Designing a minibinder against a bacterial HEPN domain-containing protein

The site on this bacterial HEPN domain-containing protein mixes charged and nonpolar side chains across helices and loops. The chemical problem for a binder is to cover the nonpolar groups without leaving charges stripped of water and unpaired.

Target sequence: MNDVRPERAWFEKADQDLEMARRALGPEKPLPGMACYHAQQCAEKYLKGYLIAQSISFRFVHDLVYLTQLCTTQESVFEKLMSAAEILGEYGVTMRYPMEDLEEPDIEAAREAIELAEQVVALVRRVS

The starting binder, 64 residues long: MTYREKIDRLVIIRRLAKEEGAPFPSEEAEDLSVLEILRQAMKAGLAGDFETLRRFAREAHRAQ

Predicted structure:
């Protein structure tokens, strides 16, 4: 029964990720790494939700570039998100697998990650 | 190097690794041996050693 509108569940979870990203940059004890992580998760879920709404099969992966390329096959405007997908994709990897030689993101990087996620959300909402 | 500059380099590293057939990061989460090879590729690329990066990326491709 809940799968009648499966893309809606993905968008709702993605909206929670975006809210968590914004809260992670709150005025007290900000956590920029978590903000970057949740921004990437938001974008991933919005792209997957779009593909589900279009009935397009995709591998269940975190690869934002791959997901964006699939979205582009349905709506060419998604090509505009390719740079955001590349950047956000790296935030997801670095936060899942800490690198010994990579420092934690700063607040400026986290603000950018949130802005890029917002671009993904806005585009998906516009064409959906 | 700022954090953002390191992210830009990781974008380039991923592109070069994909040219050698290395798997995507999300697939890496499920195979620790391939993940470790790719971690070494990323470390080499962050150090600017792109020949070593490509070597590890080819190794990761063969290991998957």
């Amino acid at each position: 029964m809940n799968d009648v509108r499966p893309e809606r569940a993905w968008f709702e979870k993605a909206d929670q990720d975006l809210e968590m990203a914004r809260r992670a940059l709150g005025p007290e004890k900000p956590l920029p790494g978590m903000a970057c992580y949740h921004a990437q998760q938001c974008a991933e879920k919005y792209l997957k939700g779009y593909l589900i709404a279009q009935s397009i099969s995709f591998r269940f992966v975190h690869d934002l570039v791959y997901l964006t390329q699939l979205c582009t096959t349905q709506e060419s405007v998604f090509e505009k998100l390719m740079s955001a997908a590349e950047i956000l994709g790296e935030y997801g990897v670095t936060m899942r697998y800490p690198m010994e030689d990579l420092e934690e993101p700063d607040i400026e990087a986290a603000r950018e990650a949130i802005e890029l996620a917002e671009q993904v959300v806005a585009l998906v909402r516009r064409v959906s | 190097m700022t954090y953002r500059e390191k992210i830009d380099r990781l974008v380039i590293i991923r592109r070069l690794a994909k040219e050698e057939g290395a798997p995507f990061p999300s697939e890496e989460a499920e195979d620790l041996s391939v993940l470790e090879i790719l971690r070494q590729a990323m470390k080499a690329g962050l150090a600017g050693d792109f020949e070593t990066l490509r070597r590890f990326a080819r190794e990761a491709h063969r290991a998957q």

All structures and binding outcomes here are computed predictions, not experimental findings. Every edit is made to the binder, on the running best, which at first is the starting design.

Trial 1. I7→L + P25→F alters helix 1 and a loop. The starting design has no reliable placement on the target, so its residues have no assignable contacts. Is the variant predicted to be a weaker or stronger partner? Result: Weaker, it appears. The variant cannot be placed either. Losing proline may loosen the loop, but the edits are not tested separately.

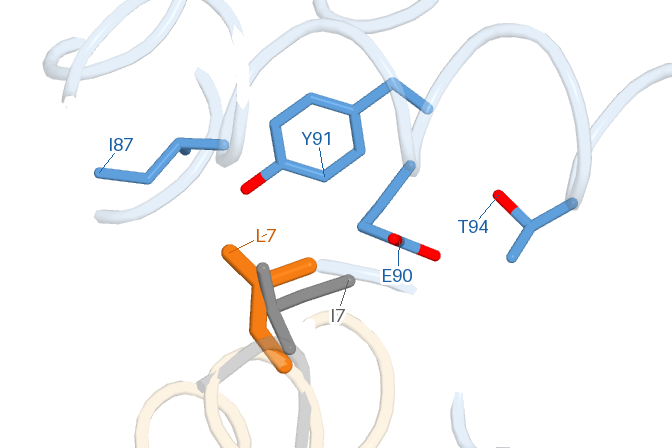
I7→L near target I87, E90, Y91 and T94, with the old side chain gray, the new one orange and target residues blue. In every panel, a dashed line is a polar contact in that particular model; the text follows the consensus of the predictions, so the two can differ.

Trial 2. E28→R + H61→F + Q64→M reverses a charge in helix 2 and adds nonpolar side chains in helix 3 and at the chain's end. Claim: the variant and the running best bind about equally. True or false? Result: False; the variant is predicted to bind worse. No dependable pose emerges to explain why.

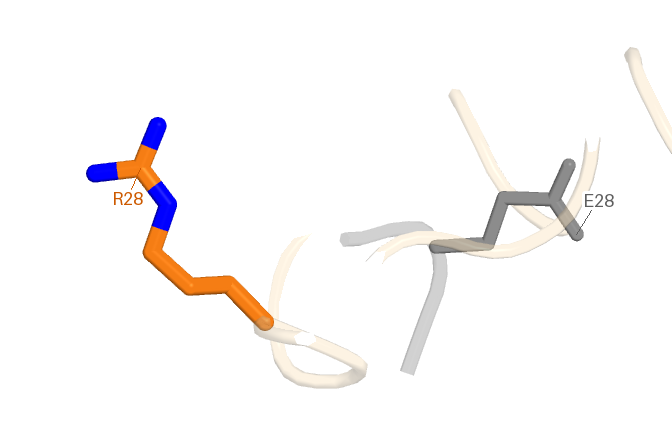
E28→R, with the old binder laid onto the new pose and no target residue close enough to draw.

Trial 3. K6→I + L10→N removes a positive charge from helix 1 and makes a nearby nonpolar position polar. Does the variant at least match the running best? Result: No, its predicted binding falls short. Its placement is uncertain, though asparagine's poor fit to helices may contribute.

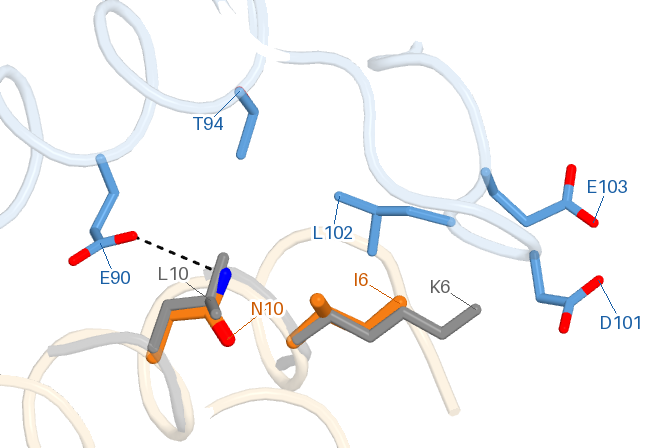
K6→I + L10→N near target E90, T94, D101 and L102.

Trial 4. L10→N + V11→H + M42→L makes two helix 1 positions polar and swaps nonpolar residues in helix 2. True or false: this strengthens binding. Result: False; modelled binding gets weaker, again without a settled pose. L10→N recurs from trial 3, but its companions prevent assigning it the blame.

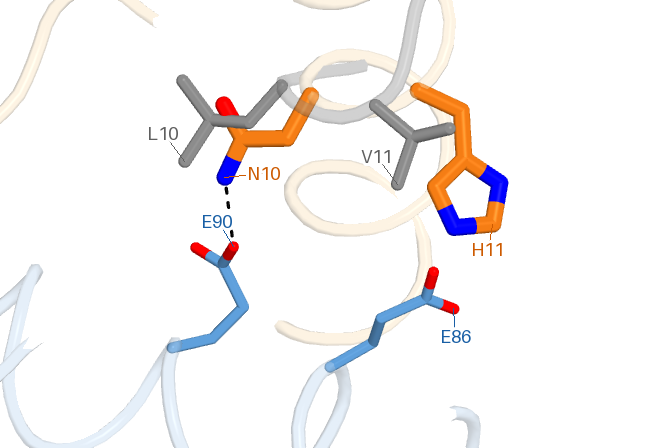
L10→N + V11→H near target E86 and E90, with the old binder laid onto the new pose.

Trial 5. L35→Q + R39→H replaces a nonpolar and a positive side chain in helix 2 with polar ones. What does this do to predicted affinity? Result: Nothing meaningful; it holds about steady, and the starting design stays. Neither design docks convincingly, so there may be little interface to disturb.

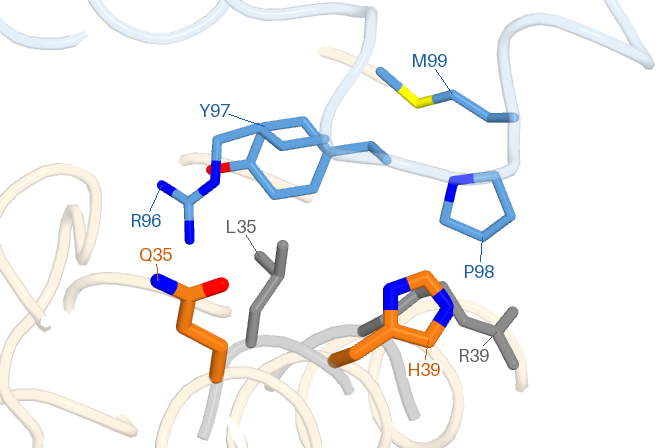
L35→Q + R39→H near target R96, Y97, P98 and M99.

Trial 6. R14→W + K18→E + R39→K puts an aromatic ring and an acid in place of positive residues in helix 1, while keeping the charge in helix 2. Is there reason to worry about binding? Result: Yes, it is predicted to worsen. No contacts can be trusted, but a less positive binder may suit this acidic target less well.

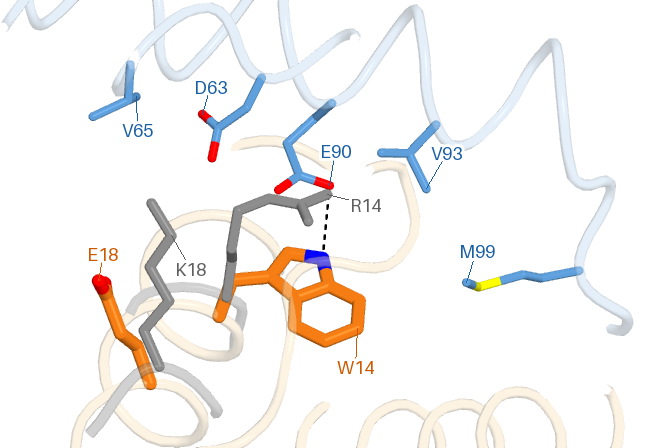
R14→W + K18→E near target D63, V65, E90, V93 and M99.

Trial 7. V11→R + R15→K + H61→L adds positive charge to helix 1, exchanges one basic residue for another and puts leucine in helix 3. Is the variant a weaker or stronger partner? Result: Weaker, by prediction. Its pose is unresolved, and extra positive charge is apparently not enough.

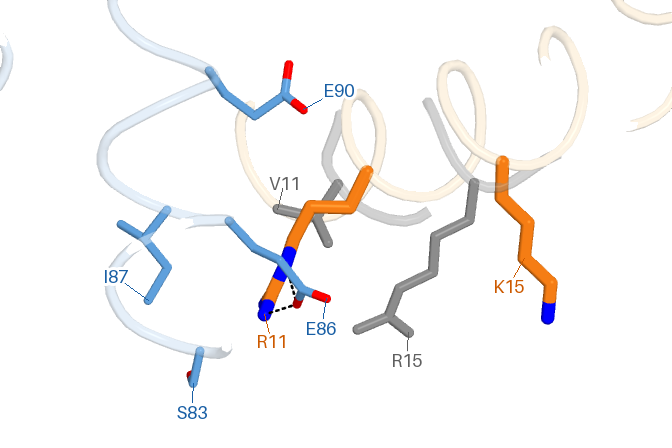
V11→R + R15→K near target S83, E86, I87 and E90.

Trial 8. V11→I + R15→M makes helix 1 more nonpolar. Claim: the variant binds about as well as the running best. True or false? Result: False; computed binding is worse. Losing arginine's charge could matter, but there is no reliable complex to confirm that.

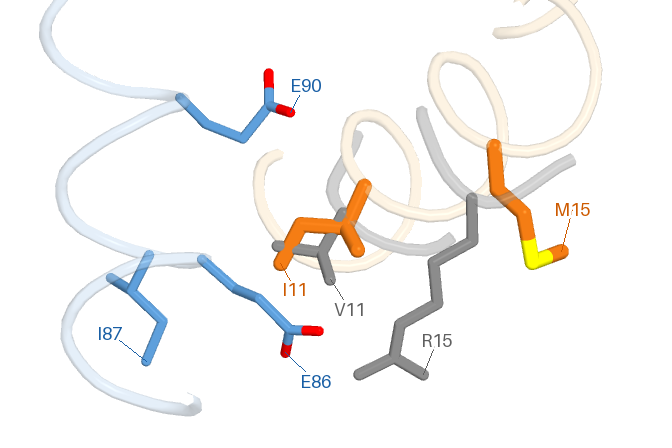
V11→I + R15→M near target E86, I87 and E90.

Trial 9. E28→R + Q64→M reverses a helix 2 charge and makes the last residue nonpolar. Does the variant clear the bar set by the running best? Result: Yes, and its predicted binding far surpasses it. Both edits are carried forward. Neither new residue holds a steady contact with the target, so direct contacts do not explain the gain, although less repulsion from the acidic surface is plausible. Trial 2 differs only by H61→F, which therefore appears harmful in that setting.

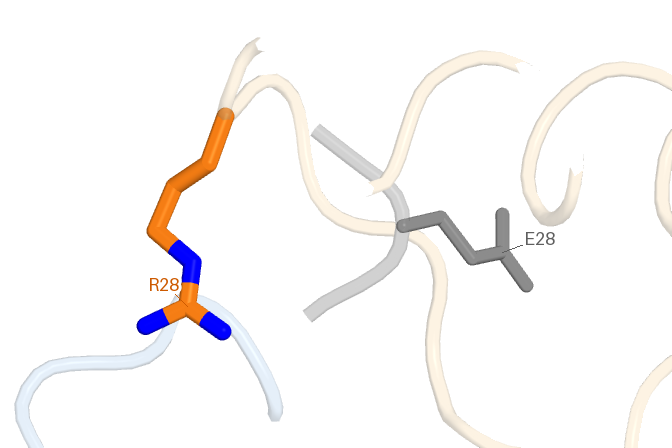
E28→R, with the old binder superposed on the new pose and no target residue within drawing range.

Trial 10. L16→V + A60→S + H61→F changes residues in helices 1 and 3 that have no lasting contact with the target. True or false: this strengthens binding. Result: True, predicted binding improves, and all three edits are carried forward. The new residues make no steady contact either, but the interface shifts. Binder Y3 gains packing against target T94, and binder E27 against target V61, with a hydrogen bond to the target's H62 backbone. Binder R4, R14 and F24 lose packing against target I87, E90 and H62, respectively. The benefit seems indirect, and the effect of H61→F seems to depend on its companions.

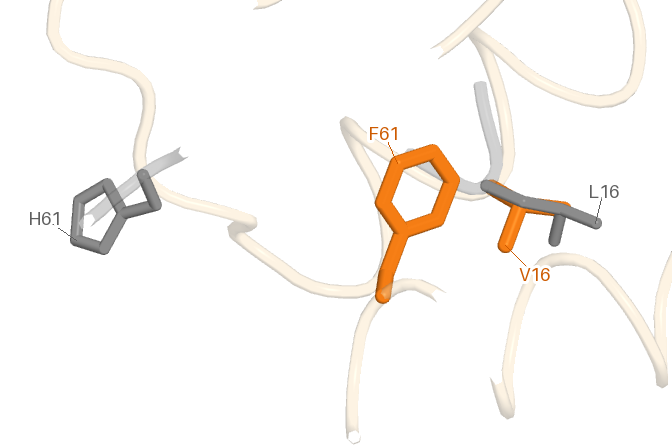
L16→V + H61→F, with no target residue near enough to draw.

Trial 11. L10→A + L32→T shrinks leucines in helices 1 and 2 that rest against target E90 and Y97, respectively. What does this do to predicted affinity? Result: It lowers it greatly. The binder no longer docks reliably, perhaps because the shorter side chains leave gaps under both helices.

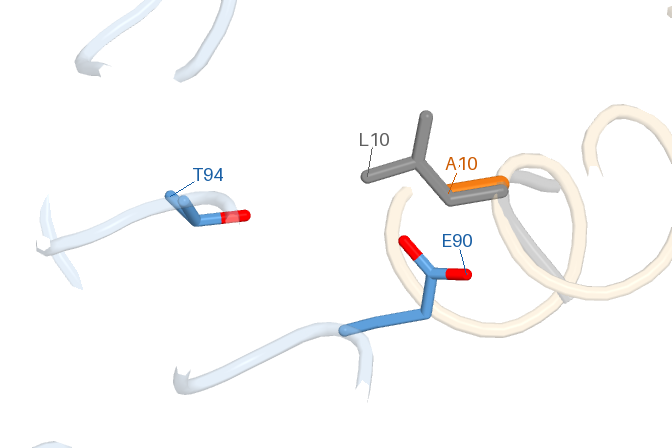
L10→A near target E90 and T94.

Trial 12. The edits are R15→Q + E27→P + R39→F. Binder R15, in helix 1, forms a salt bridge with target E86. In helix 2, E27 lies against target V61 and H62 and hydrogen-bonds to the target backbone at H62 and D63, while binder R39 contacts target M99 and pairs with target D101. Is binding at risk? Result: Yes, it is predicted to worsen sharply. The pose becomes uncertain, plausibly because the charge pairs vanish and proline cannot supply the hydrogen bonds.

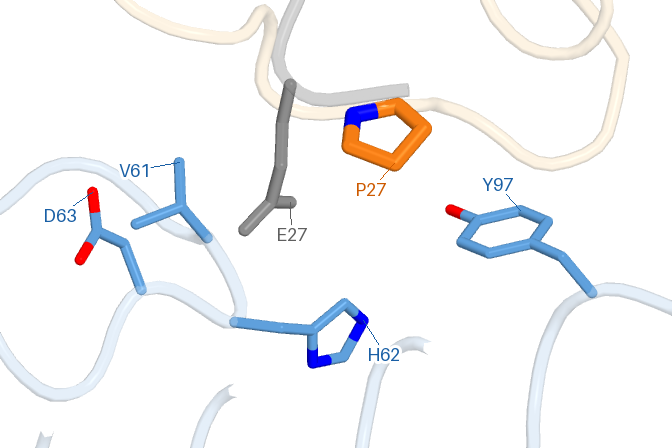
E27→P near target V61, H62, D63 and Y97.

Trial 13. T2→S + R15→K changes a loop residue that grazes target E103 and the helix 1 arginine paired with target E86. Is the variant a weaker or stronger partner? Result: Much weaker, by prediction. Binder K15 keeps the salt bridge, but S2 has no steady contact, and binder V11 and R39 lose packing against target I87 and D101, respectively. These modest changes do not fully explain so large a drop.

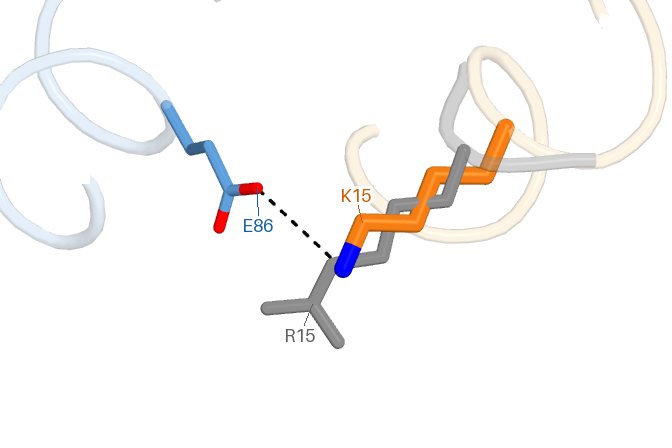
R15→K near target E86.

Trial 14. The edits are R14→H + S26→P + R28→E. Binder R14 pairs with target E90, binder S26 sits in a loop without steady contact, and binder R28 now leans on target Y97. Claim: binding stays about equal. True or false? Result: False; modelled binding is far worse, with no dependable pose. Mostly neutral histidine probably forfeits the salt bridge, glutamate may be repelled by the acidic surface, and proline may constrain the loop.

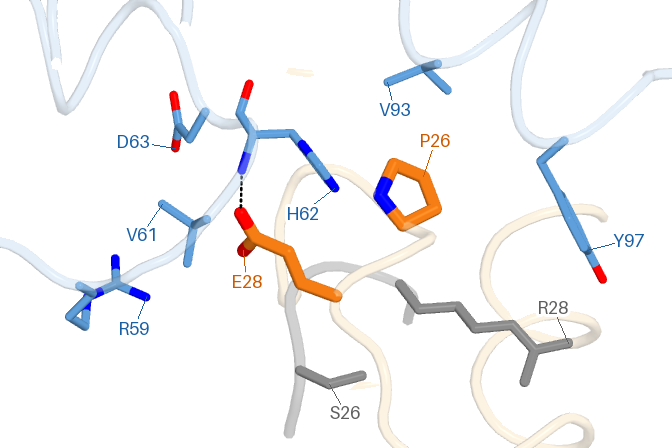
S26→P + R28→E near target V61, H62, D63 and Y97.

Trial 15. The edits are Y3→H + L35→A. Binder Y3, in helix 1, nestles among target Y91, T94, L102, E104, P105 and A109 and hydrogen-bonds to T94. Binder L35, in helix 2, covers target V93, Y97 and M99. Does the variant at least match the running best? Result: No, predicted binding falls far short. Binder H3 keeps target Y91, E104 and P105 and hydrogen-bonds to the E103 backbone. Binder A35 reaches only target M99, and binder L32 loses target Y97. The new hydrogen bond apparently cannot repay the lost packing.

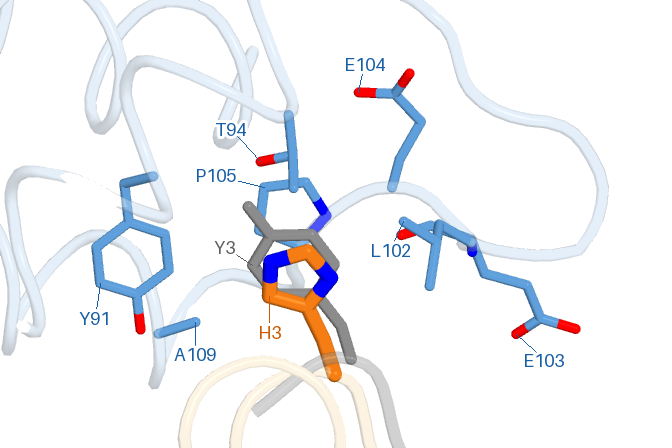
Y3→H near target Y91, T94, E103, E104 and P105.

Trial 16. R4→F + L10→N + V11→Y alters helix 1, where R4 forms a salt bridge with target E112, binder L10 touches target E90, and binder V11 meets target E86 and I87. True or false: this strengthens binding. Result: False; computed binding gets much weaker. No trustworthy pose remains. A lost charge pair, poorer packing and crowding by tyrosine could all contribute.

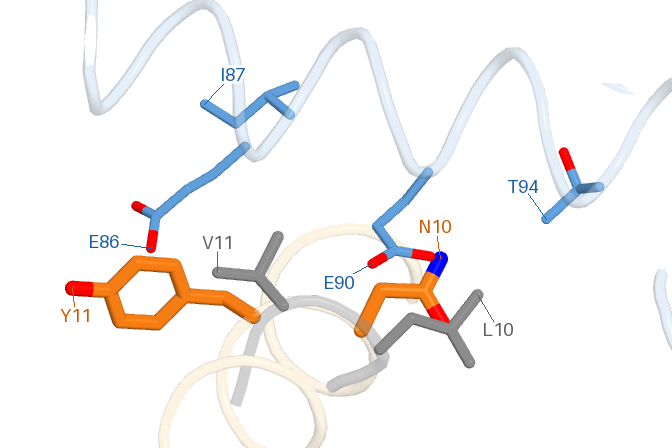
L10→N + V11→Y near target E86, I87, E90 and T94, with the variant laid onto the earlier design's pose.

Trial 17. The edits are I7→N + V11→K + D31→M. Binder I7 fits against target I87, E90 and Y91, binder V11 against target E86 and I87, and binder D31, in helix 2, against target V93 and Y97. What happens to predicted affinity? Result: It falls steeply, and the placement becomes uncertain. Polar residues at positions 7 and 11 likely spoil the nonpolar cover over target I87; the share of D31→M is unknown.

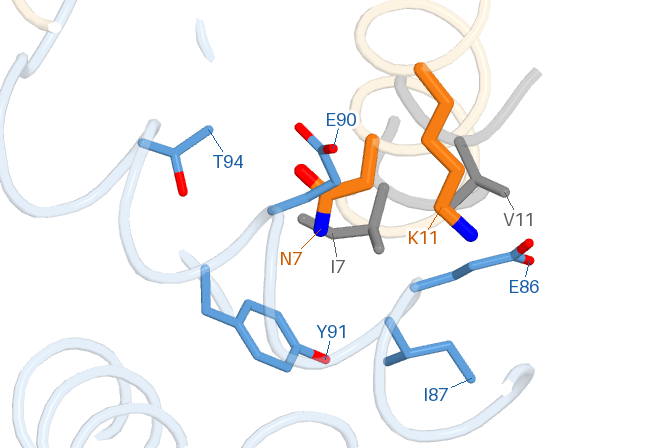
I7→N + V11→K near target E86, I87, E90 and Y91.

Trial 18. Y3→K + L35→W + R39→F replaces the ring lodged by target Y91 and P105, the leucine over target V93, Y97 and M99, and the arginine paired with target D101. Is there cause for concern about binding? Result: Yes, it is predicted to worsen greatly. The binder has no settled position. Lysine probably cannot fill the ring's space, tryptophan may be too bulky, and phenylalanine offers no charge.

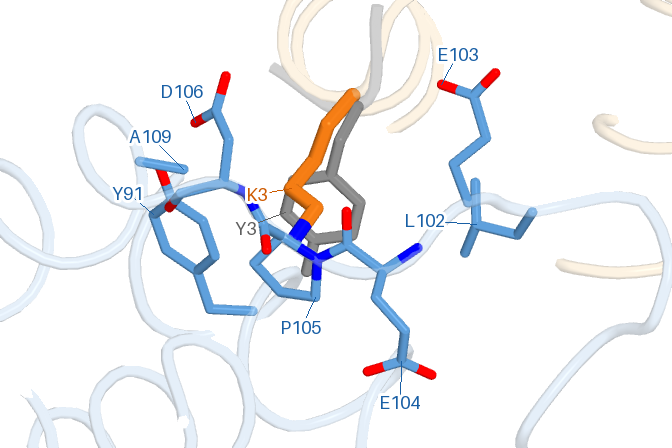
Y3→K near target Y91, L102, E104 and P105, with the variant laid onto the earlier design's pose.

The overall best is the trial 10 design, which carries L16→V + E28→R + A60→S + H61→F + Q64→M. It is predicted to bind far better than the start, with a confidently modelled interface.

Final sequence: MTYREKIDRLVIIRRVAKEEGAPFPSERAEDLSVLEILRQAMKAGLAGDFETLRRFARESFRAM

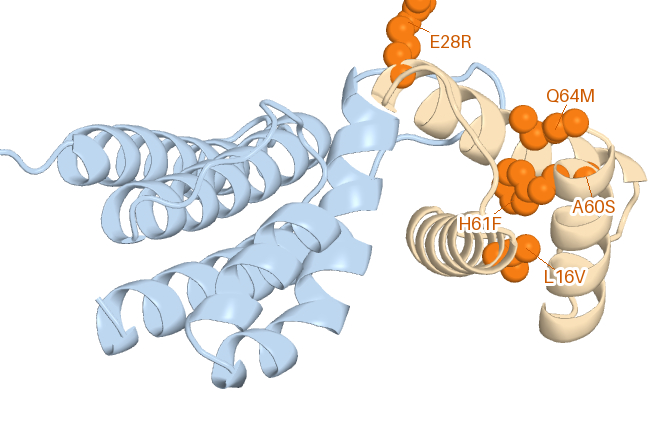
The final complex, with the target pale blue, the binder pale orange and side chains that differ from the start as orange spheres.

The predictions favor a binder that presents closely fitted nonpolar side chains on two helices. Helix 1 supplies a large, hydrogen-bonding aromatic ring, Y3, beside target Y91 and T94, and aliphatic I7, L10 and V11 along the target helix bearing I87 and E90. Helix 2 sets R28, D31, L32 and L35 around target Y97, while binder E27 hydrogen-bonds to the target backbone at H62 and D63. Positive residues complete the interface: binder R4, R14, R15 and R39 pair with target E112, E90, E86 and D101, respectively, and binder K6 bonds to the target's D101 backbone.

The predictions disfavor making the nonpolar contacts smaller, polar or much bulkier, removing the arginines, returning an acid to position 28, or putting proline at 26 or 27. Even conservative swaps can be costly, and residues without target contacts can matter. Because the edits come in groups, these preferences for individual positions remain inferences.